Biochemist: What surface of the target does the binder cover?

Structural biologist: It covers a strand and nearby loops, plus parts of two helices, on a type III secretion system chaperone from Acanthopleuribacter pedis. The structures and binding effects we discuss all come from computation rather than measurement.

Biochemist: Here is the target: MTEREVIDQALAALGDANDIKDFALGEDGSVGLSMGEGLDLALEWDEKGRHLLIYLSVVPLPETAPELLQLYHRLLVLNCLGIGTHNAVLSVQPEMKLVLMHMNVFIEDVNAARIMRTVDHLLEARNAVLTALAEDESAEAEAEEGQSAPPMDPMNMRV

And the starting 64-residue minibinder: MSKEEKLKELKELAKKDPEKAREEAEKSGGKYLIVEIWKNGKVTSEFEAVQLENDLVVLGEFER

Folding the sequences together gives this model.
């Protein structure tokens, strides 16, 4: 059984368990689900890397350079050591104008249960990232109102 | 009854009577949506579902 056939079998099993027909990779090695309200989920076979790439959309990119700079800094902080992303990876796709989040599943680990757990994990991580981005906007607004730098304390060691 | 048992019962109901399953799910805070499957940059199929937190309950294929 080819590696592509292993993935197709796992997706077919997921489709059967969830009553989703025709859940399989397309000719380009990908399949996506658009669930509305800016949530898109996709699976893509990376043959050279021998992993299934599982990813979803998080937020759109802002239009101005200052907003982009602030967002990129926040994304780098959240990615630090995988803590803010629950070990998922945040990235930007400039052609789609989206922030994406992904995890990889190596072909040796691919089955229906592992894919489903990875999707559930990504959805939870997405919610945590959205919460953190909203909190950063509130802290940024307070700082613009003339708030001085906080004094030295253990919180200054957070990323 | 646990959330897993409720979800399983709702999925079974959706197979028998999707409109009733939708009503029951919406009473519990579920959200009705149309899910699009896309391949090669094109939508290839659509189905009706209700989303309960991170779980989907498929109601059936979407027609028009």
């Amino acid at each position: 059984m080819t590696e592509r056939e292993v993935i197709d079998q796992a997706l077919a099993a997921l489709g059967d368990a969830n009553d989703i027909k025709d859940f399989a990779l397309g000719e380009d090695g990908s399949v996506g689900l658009s669930m509305g309200e800016g949530l898109d989920l996709a699976l893509e076979w990376d043959e050279k890397g021998r992993h299934l790439l599982i990813y979803l959309s998080v937020v759109p990119l802002p239009e101005t350079a200052p907003e982009l700079l602030q967002l990129y800094h926040r994304l780098l902080v959240l990615n630090c050591l995988g803590i803010g992303t629950h070990n998922a990876v945040l990235s930007v796709q400039p052609e789609m104008k989206l922030v994406l989040m992904h995890m990889n599943v190596f072909i040796e680990d691919v089955n229906a249960a592992r894919i489903m757990r990875t999707v559930d994990h990504l959805l939870e991580a997405r919610n945590a990232v959205l919460t953190a981005l909203a909190e950063d906007e509130s802290a940024e607004a307070e700082a613009e109102e003339g708030q001085s730098a906080p004094p030295m304390d253990p919180m200054n060691m957070r990323v | 009854m646990s959330k897993e048992e409720k979800l399983k019962e709702l999925k079974e109901l959706a197979k028998k009577d999707p409109e009733k399953a939708r009503e029951e799910a919406e009473k519990s805070g579920g959200k009705y949506l149309i899910v699009e499957i896309w391949k090669n940059g094109k939508v290839t199929s659509e189905f009706e579902a209700v989303q309960l937190e991170n779980d989907l309950v498929v109601l059936g294929e979407f027609e028009r």

Each mutant is compared with the parent sequence, the best binder so far. Take E36I, in the binder's first strand. Glu36 makes a backbone-to-backbone hydrogen bond with target Ser34.

Structural biologist: The replacement is predicted to impair binding. Ile36 keeps that bond, and binder Asn40 even gains packing on target Gly26 and Glu27, so the contacts don't explain the loss.

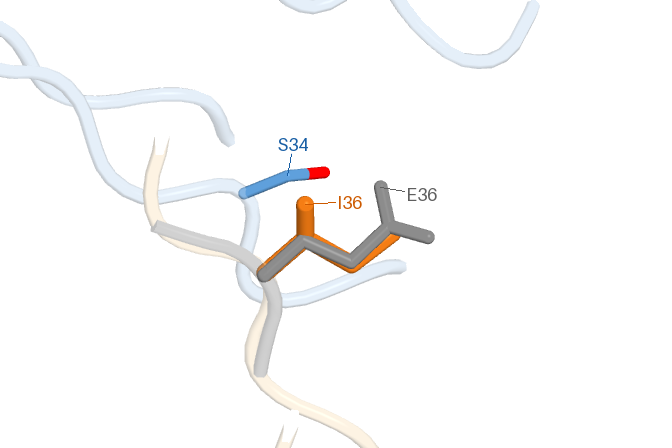
E36I beside target Ser34, with the old side chain gray, the new one orange and target residues blue. Each close-up shows one of several predicted models, with close polar atoms joined by dashes; a bond that most other predictions lack is treated as absent in the text.

Biochemist: What about W38N? Along the same strand, Trp38 pairs its backbone with target Gly32, packs against Gly32 and Ala42, and hydrogen-bonds to Ser34.

Structural biologist: It is predicted to destabilize the complex severely, and no reliable binding arrangement emerges. Glycine leaves room for a broad ring to lie over the target's strand, and small, polar asparagine probably cannot fill it.

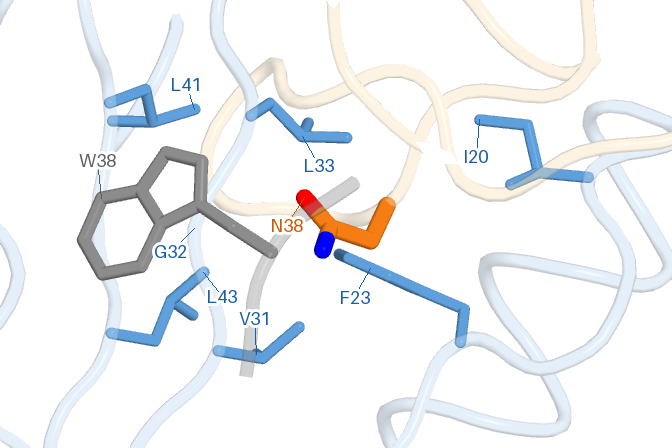
W38N overlaid on the parent's pose, near target Val31, Gly32 and Leu33.

Biochemist: In the binder's first helix, Lys15 just grazes target Asp19. How does K15H fare?

Structural biologist: It is predicted to be harmless, with no gain either. His15 hydrogen-bonds to Asp19 and rests against it, but that may only offset giving up a positive charge near an acid. Lysine stays.

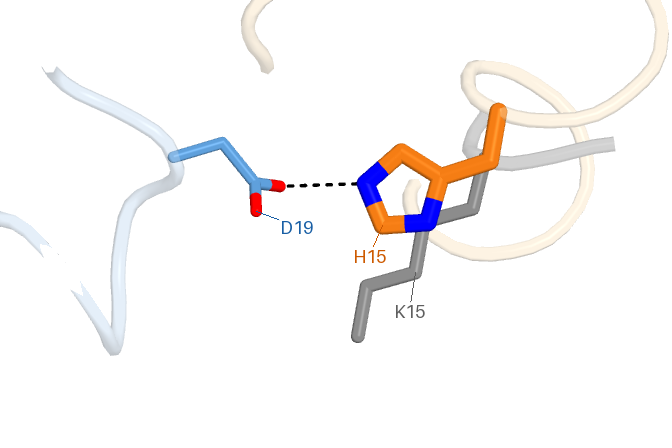
K15H with target Asp19.

Biochemist: Suppose E36D comes with N40I. Glu36 pairs with target Ser34, while Asn40, in a binder loop, hydrogen-bonds to the backbone of target Glu27 and Asp28.

Structural biologist: Together they are predicted to be very harmful, leaving the binder's placement uncertain. Isoleucine's side chain cannot hydrogen-bond, and aspartate tends to weaken strands, so either could be responsible.

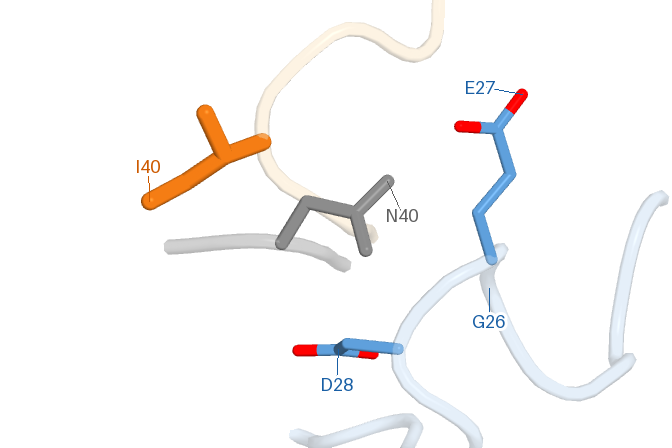
N40I superimposed on the parent's pose, beside target Gly26, Glu27 and Asp28.

Biochemist: And V58R? Val58, in the binder's third strand, sits against target Asp19.

Structural biologist: That is predicted to impair binding sharply, with no dependable model of the complex. Although arginine could pair with an aspartate, it is probably too large for this spot.

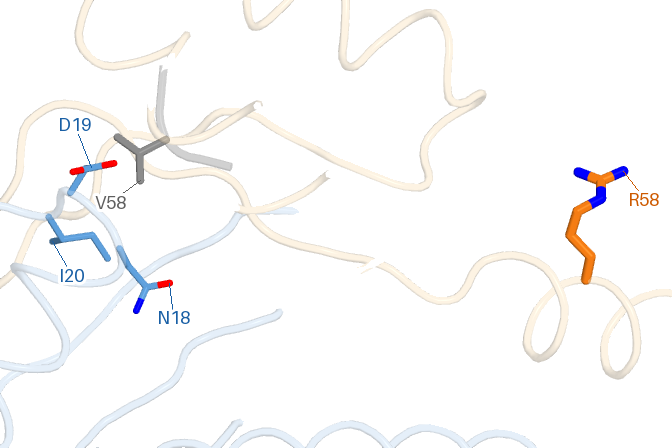
V58R placed on the parent's pose, with target Asn18, Asp19 and Ile20.

Biochemist: Nearby, binder Leu56 only brushes target Met35. What does L56R do?

Structural biologist: It is predicted to destabilize the complex greatly, and the docking becomes unclear. A charge may be poorly tolerated beside nonpolar methionine, or the leucine may support the binder's own fold.

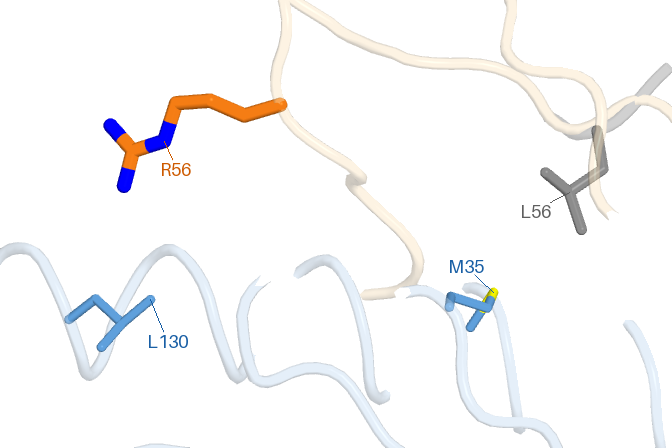
L56R overlaid on the parent's pose, near target Met35 and Leu130.

Biochemist: Consider L33P with N40K. Leu33, in the binder's first strand, leans on target Met35, and Asn40 bonds to the target backbone at Glu27 and Asp28.

Structural biologist: The pair is predicted to be highly harmful, with no convincing bound arrangement. Proline lacks a backbone NH and disrupts strands, which makes it a suspect, but lysine's share can't be separated.

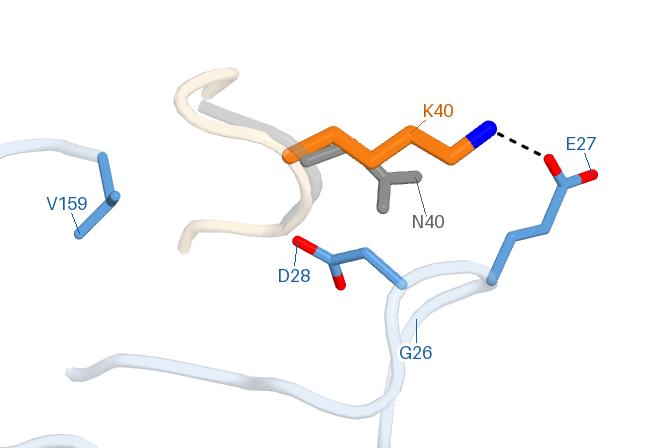
N40K with target Gly26, Glu27 and Asp28.

Biochemist: How about K11R with N40D? Lys11, in the binder's first helix, hardly reaches target Asn18, and Asn40 has those same loop bonds.

Structural biologist: This mutant is predicted to improve binding and becomes the parent sequence. Arg11 hydrogen-bonds to Asn18. Asp40 keeps the bonds to the target backbone and packs against Gly26 and Glu27, despite the like charges of Glu27 and Asp28. Binder Ile37 loses contact with target Leu33. Arginine's reach and aspartate's asparagine-like shape may both matter; neither can take sole credit.

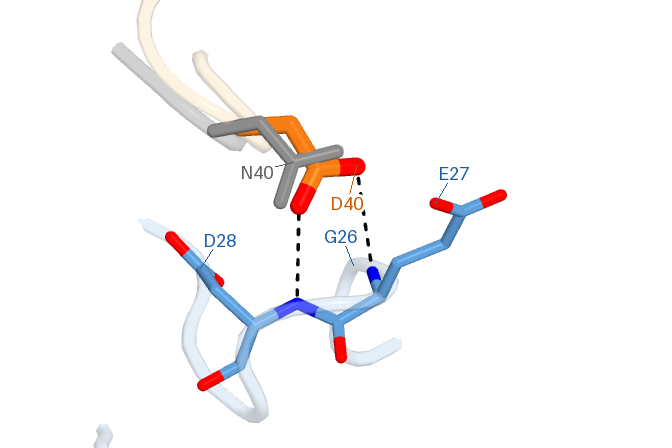
N40D beside target Gly26, Glu27 and Asp28.

Biochemist: With Arg11 now bonded to target Asn18, what happens in R11H?

Structural biologist: It is predicted to be harmful. His11 makes no lasting target contact, probably because it is too short. Binder Leu33 also slips off target Met35, although Lys39 gains packing on target Ala24. Arginine stays.

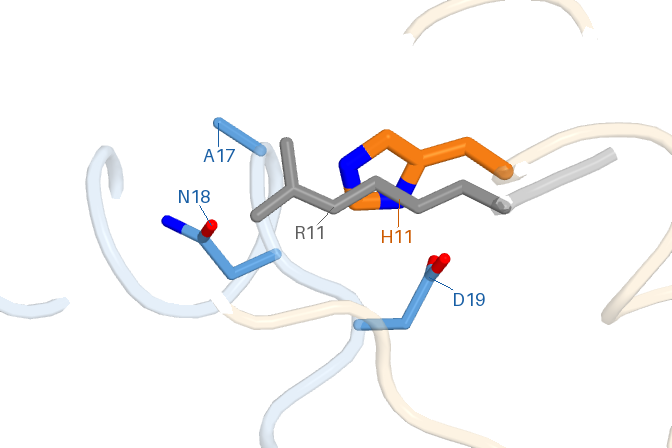
R11H near target Ala17, Asn18 and Asp19.

Biochemist: Take V35I with E36K. Binder Val35 nestles against target Leu33 and Met35, and Glu36 pairs with target Ser34.

Structural biologist: They are predicted to leave binding about the same, so neither is kept. The new residues preserve those contacts, while binder Leu33 loses target Met35. Isoleucine resembles valine, and backbone pairing needs no particular charge. Position 36 may prefer a long polar side chain to a branched one.

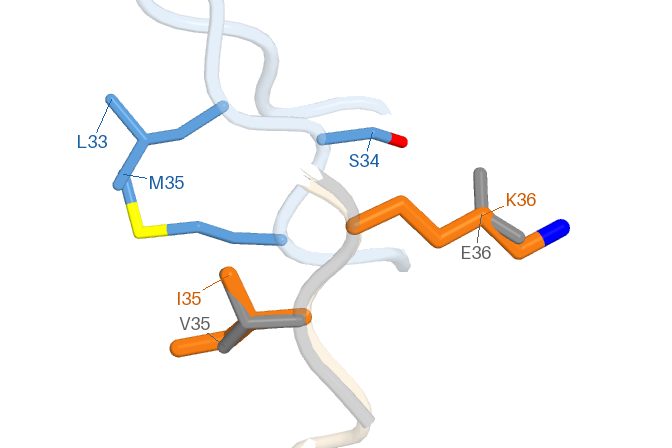
V35I and E36K along target Leu33, Ser34 and Met35.

Biochemist: What of L33M, where the binder's leucine rests on target Met35?

Structural biologist: That is predicted to be harmless but no better. Met33 packs there too, plausibly as an equivalent nonpolar partner, while binder Glu61 loses its salt bridge to target Lys21. The parent sequence stands.

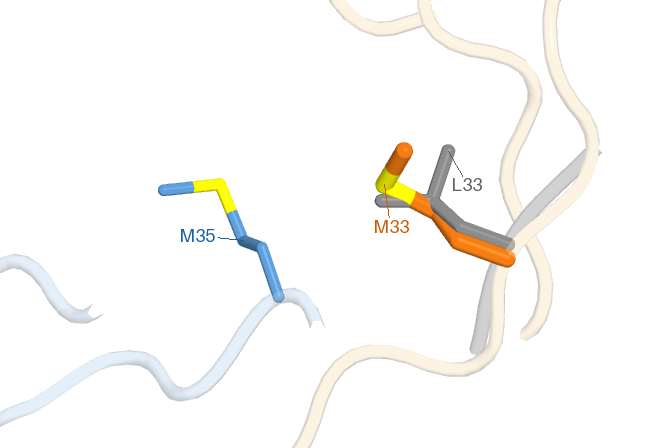
L33M against target Met35.

Biochemist: In the parent sequence, Glu61 makes that salt bridge from the third strand. What does E61Q do?

Structural biologist: It is predicted to stabilize the complex, and is carried forward. Gln61 packs on Lys21 and hydrogen-bonds to its backbone. Binder Ile37 and Leu56 settle against target Leu33 and Met35, respectively, though binder Glu63 nears the like-charged target Asp22. A neutral amide gripping the backbone may be worth more than an exposed salt bridge.

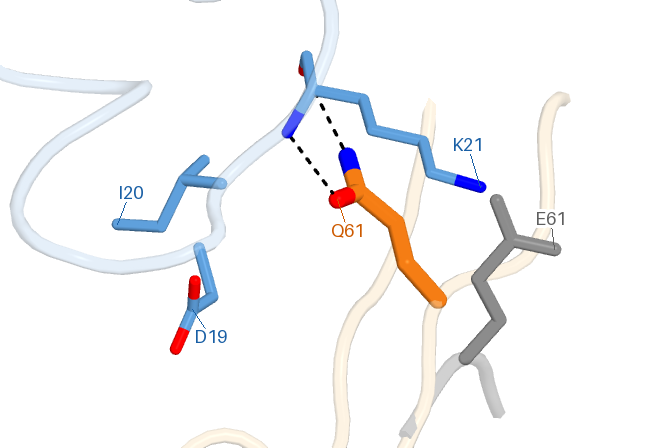
E61Q with target Asp19, Ile20 and Lys21.

Biochemist: Back to binder Val58, against target Asp19. What about V58I?

Structural biologist: It is predicted to impair binding. Ile58 packs on target Ile20 instead, binder Gln61 also meets Ile20, and Leu56 loses target Met35. Even one extra carbon seems to shift the strand, consistent with the crowding suspected for arginine.

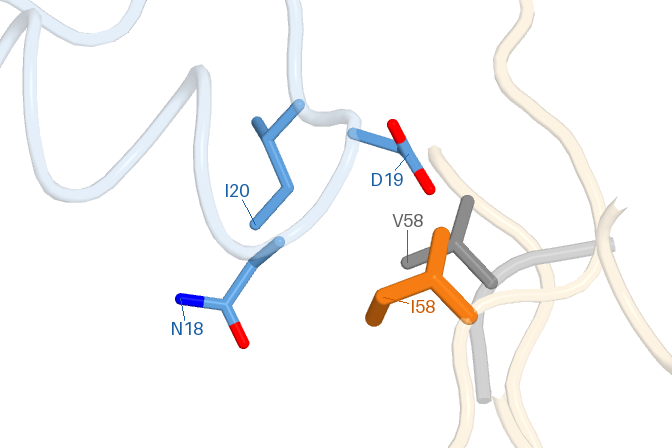
V58I near target Asn18, Asp19 and Ile20.

Biochemist: And R11N with D40I? Arg11 bonds to target Asn18, while Asp40 packs and bonds along the target's Gly26 to Asp28 loop.

Structural biologist: A large effect: they are predicted to destabilize the complex, with no trustworthy placement. Asparagine may fall short of Asn18, and isoleucine cannot supply aspartate's hydrogen bonds. Both mutants containing Ile40 fare badly, but neither isolates it.

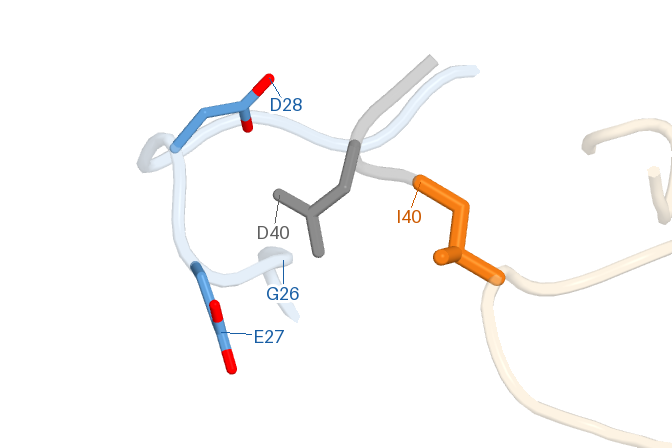
D40I laid over the parent's pose, beside target Gly26, Glu27 and Asp28.

Biochemist: Consider F47L with Q61M. Phe47, in the binder's second strand, contacts target Ile20, and Gln61 holds target Lys21.

Structural biologist: The combination is predicted to be neutral and isn't adopted. Leu47 still meets Ile20. Met61 packs on Ile20 and Lys21 without the backbone bond, and binder Ile37 loses target Leu33. Opposing effects could be cancelling.

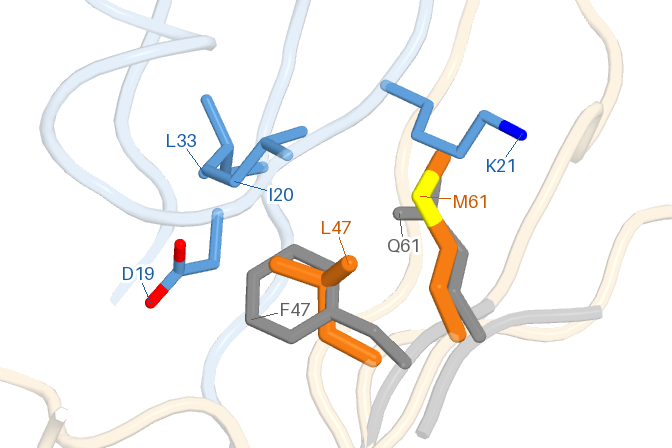
F47L and Q61M near target Ile20, Lys21 and Leu33.

Biochemist: Then what does F47L do alone, replacing that ring against target Ile20?

Structural biologist: It is predicted to be helpful, and joins the parent sequence. Leu47 keeps the Ile20 contact and binder Ile37 again loses target Leu33, so the contacts offer no clear reason; leucine may simply fit better. The comparison suggests that Met61 cancels this gain, perhaps by giving up glutamine's hydrogen bond.

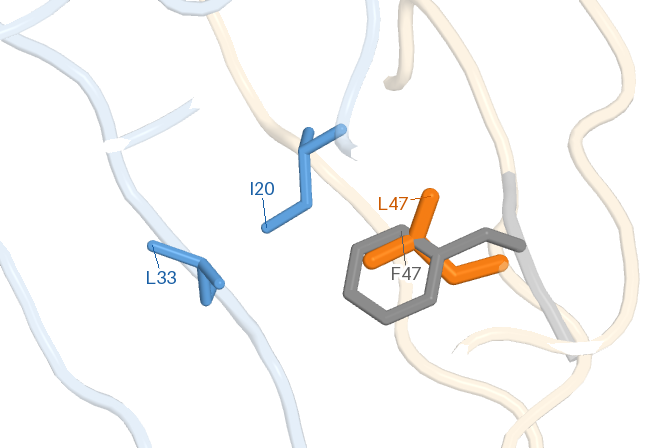
F47L with target Ile20 and Leu33.

Biochemist: How about K6L with L33M? Lys6, in the binder's first helix, has no persistent target contact, and Leu33 lies on target Met35.

Structural biologist: Binding is predicted to stay essentially unchanged, and neither is retained. Leu6 also stays clear of the target, Met33 only skims Met35, and binder Asp55 approaches the like-charged target Asp120. Methionine again seems an adequate substitute.

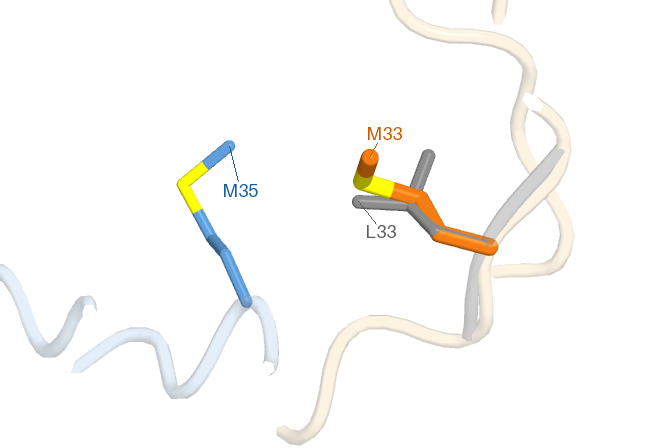
L33M beside target Met35.

Biochemist: Take L33K with L47E. These binder leucines pack against target Met35 and Ile20, respectively.

Structural biologist: They are predicted to impair binding severely. Lys33 bonds to the backbone of Met35 and forms a salt bridge with target Glu37, but Glu47 only grazes target Asp19, Ile20 and Lys21. Binder Gln61 loses its bond to Lys21, and Glu63 moves away from target Asp22. The new polar contacts apparently can't repay the lost nonpolar packing, though the blame can't be divided.

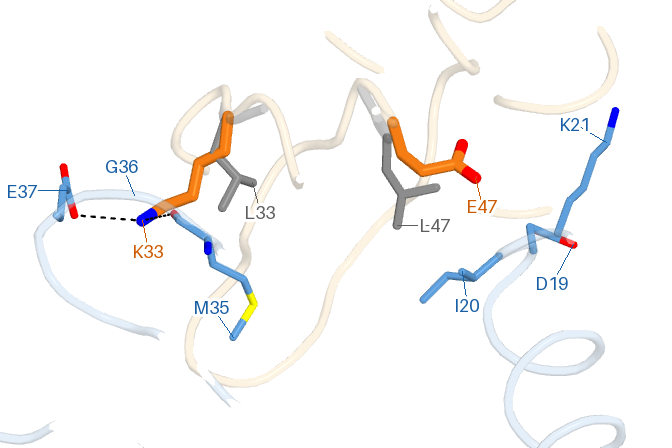
L33K and L47E with target Asp19, Ile20, Lys21, Met35 and Glu37.

Biochemist: What about E53G? Glu53, in a binder loop, makes no regular contact with the target.

Structural biologist: It is predicted to be harmless, without benefit. Gly53 makes none either, and the loop presumably tolerates the flexibility. Glutamate stays.

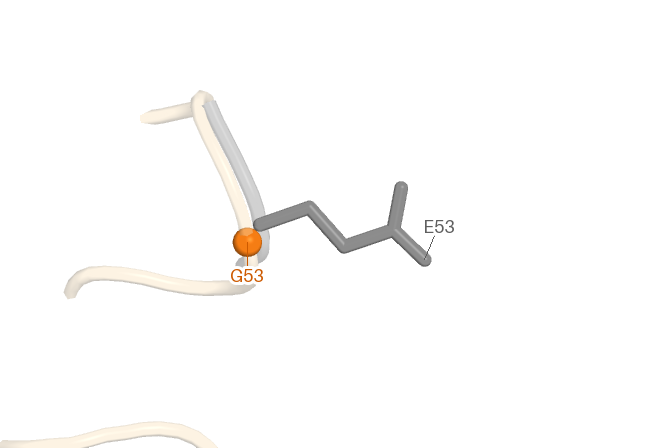
E53G, with no target residue close enough to draw.

Biochemist: Which design is best overall?

Structural biologist: The one carrying K11R, N40D, F47L and E61Q, which is predicted to improve binding greatly over the start, with a confidently modelled interface: MSKEEKLKELRELAKKDPEKAREEAEKSGGKYLIVEIWKDGKVTSELEAVQLENDLVVLGQFER

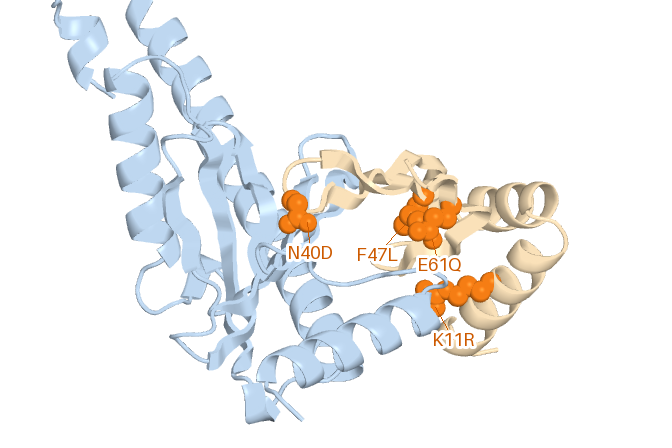
The final complex, with the target pale blue, the binder pale orange and side chains that differ from the start as orange spheres.

Biochemist: So what does this target want from a binder?

Structural biologist: The predictions favor a strand that pairs with target Gly32 and Ser34 through binder positions 38 and 36, with a broad tryptophan at 38 and probably a long polar residue at 36. They favor nonpolar side chains at binder 33, 35 and 56 around target Met35, leucine at 47 against target Ile20, and compact valine at 58.

Around that center, they favor arginine at 11 reaching target Asn18, glutamine at 61 bonding to the backbone of target Lys21, and a short polar residue such as aspartate at 40 for the target's acidic loop. Binder Lys15, Lys31 and Lys39 also engage target Asp19, Glu37 and the backbone around Asp22, though histidine serves at 15 and the other two are untested.

The predictions argue against shrinking Trp38, shortening Arg11, enlarging Val58 or putting charges into the nonpolar patch. Proline at 33 and isoleucine at 40 also look risky, although both appear only alongside other replacements.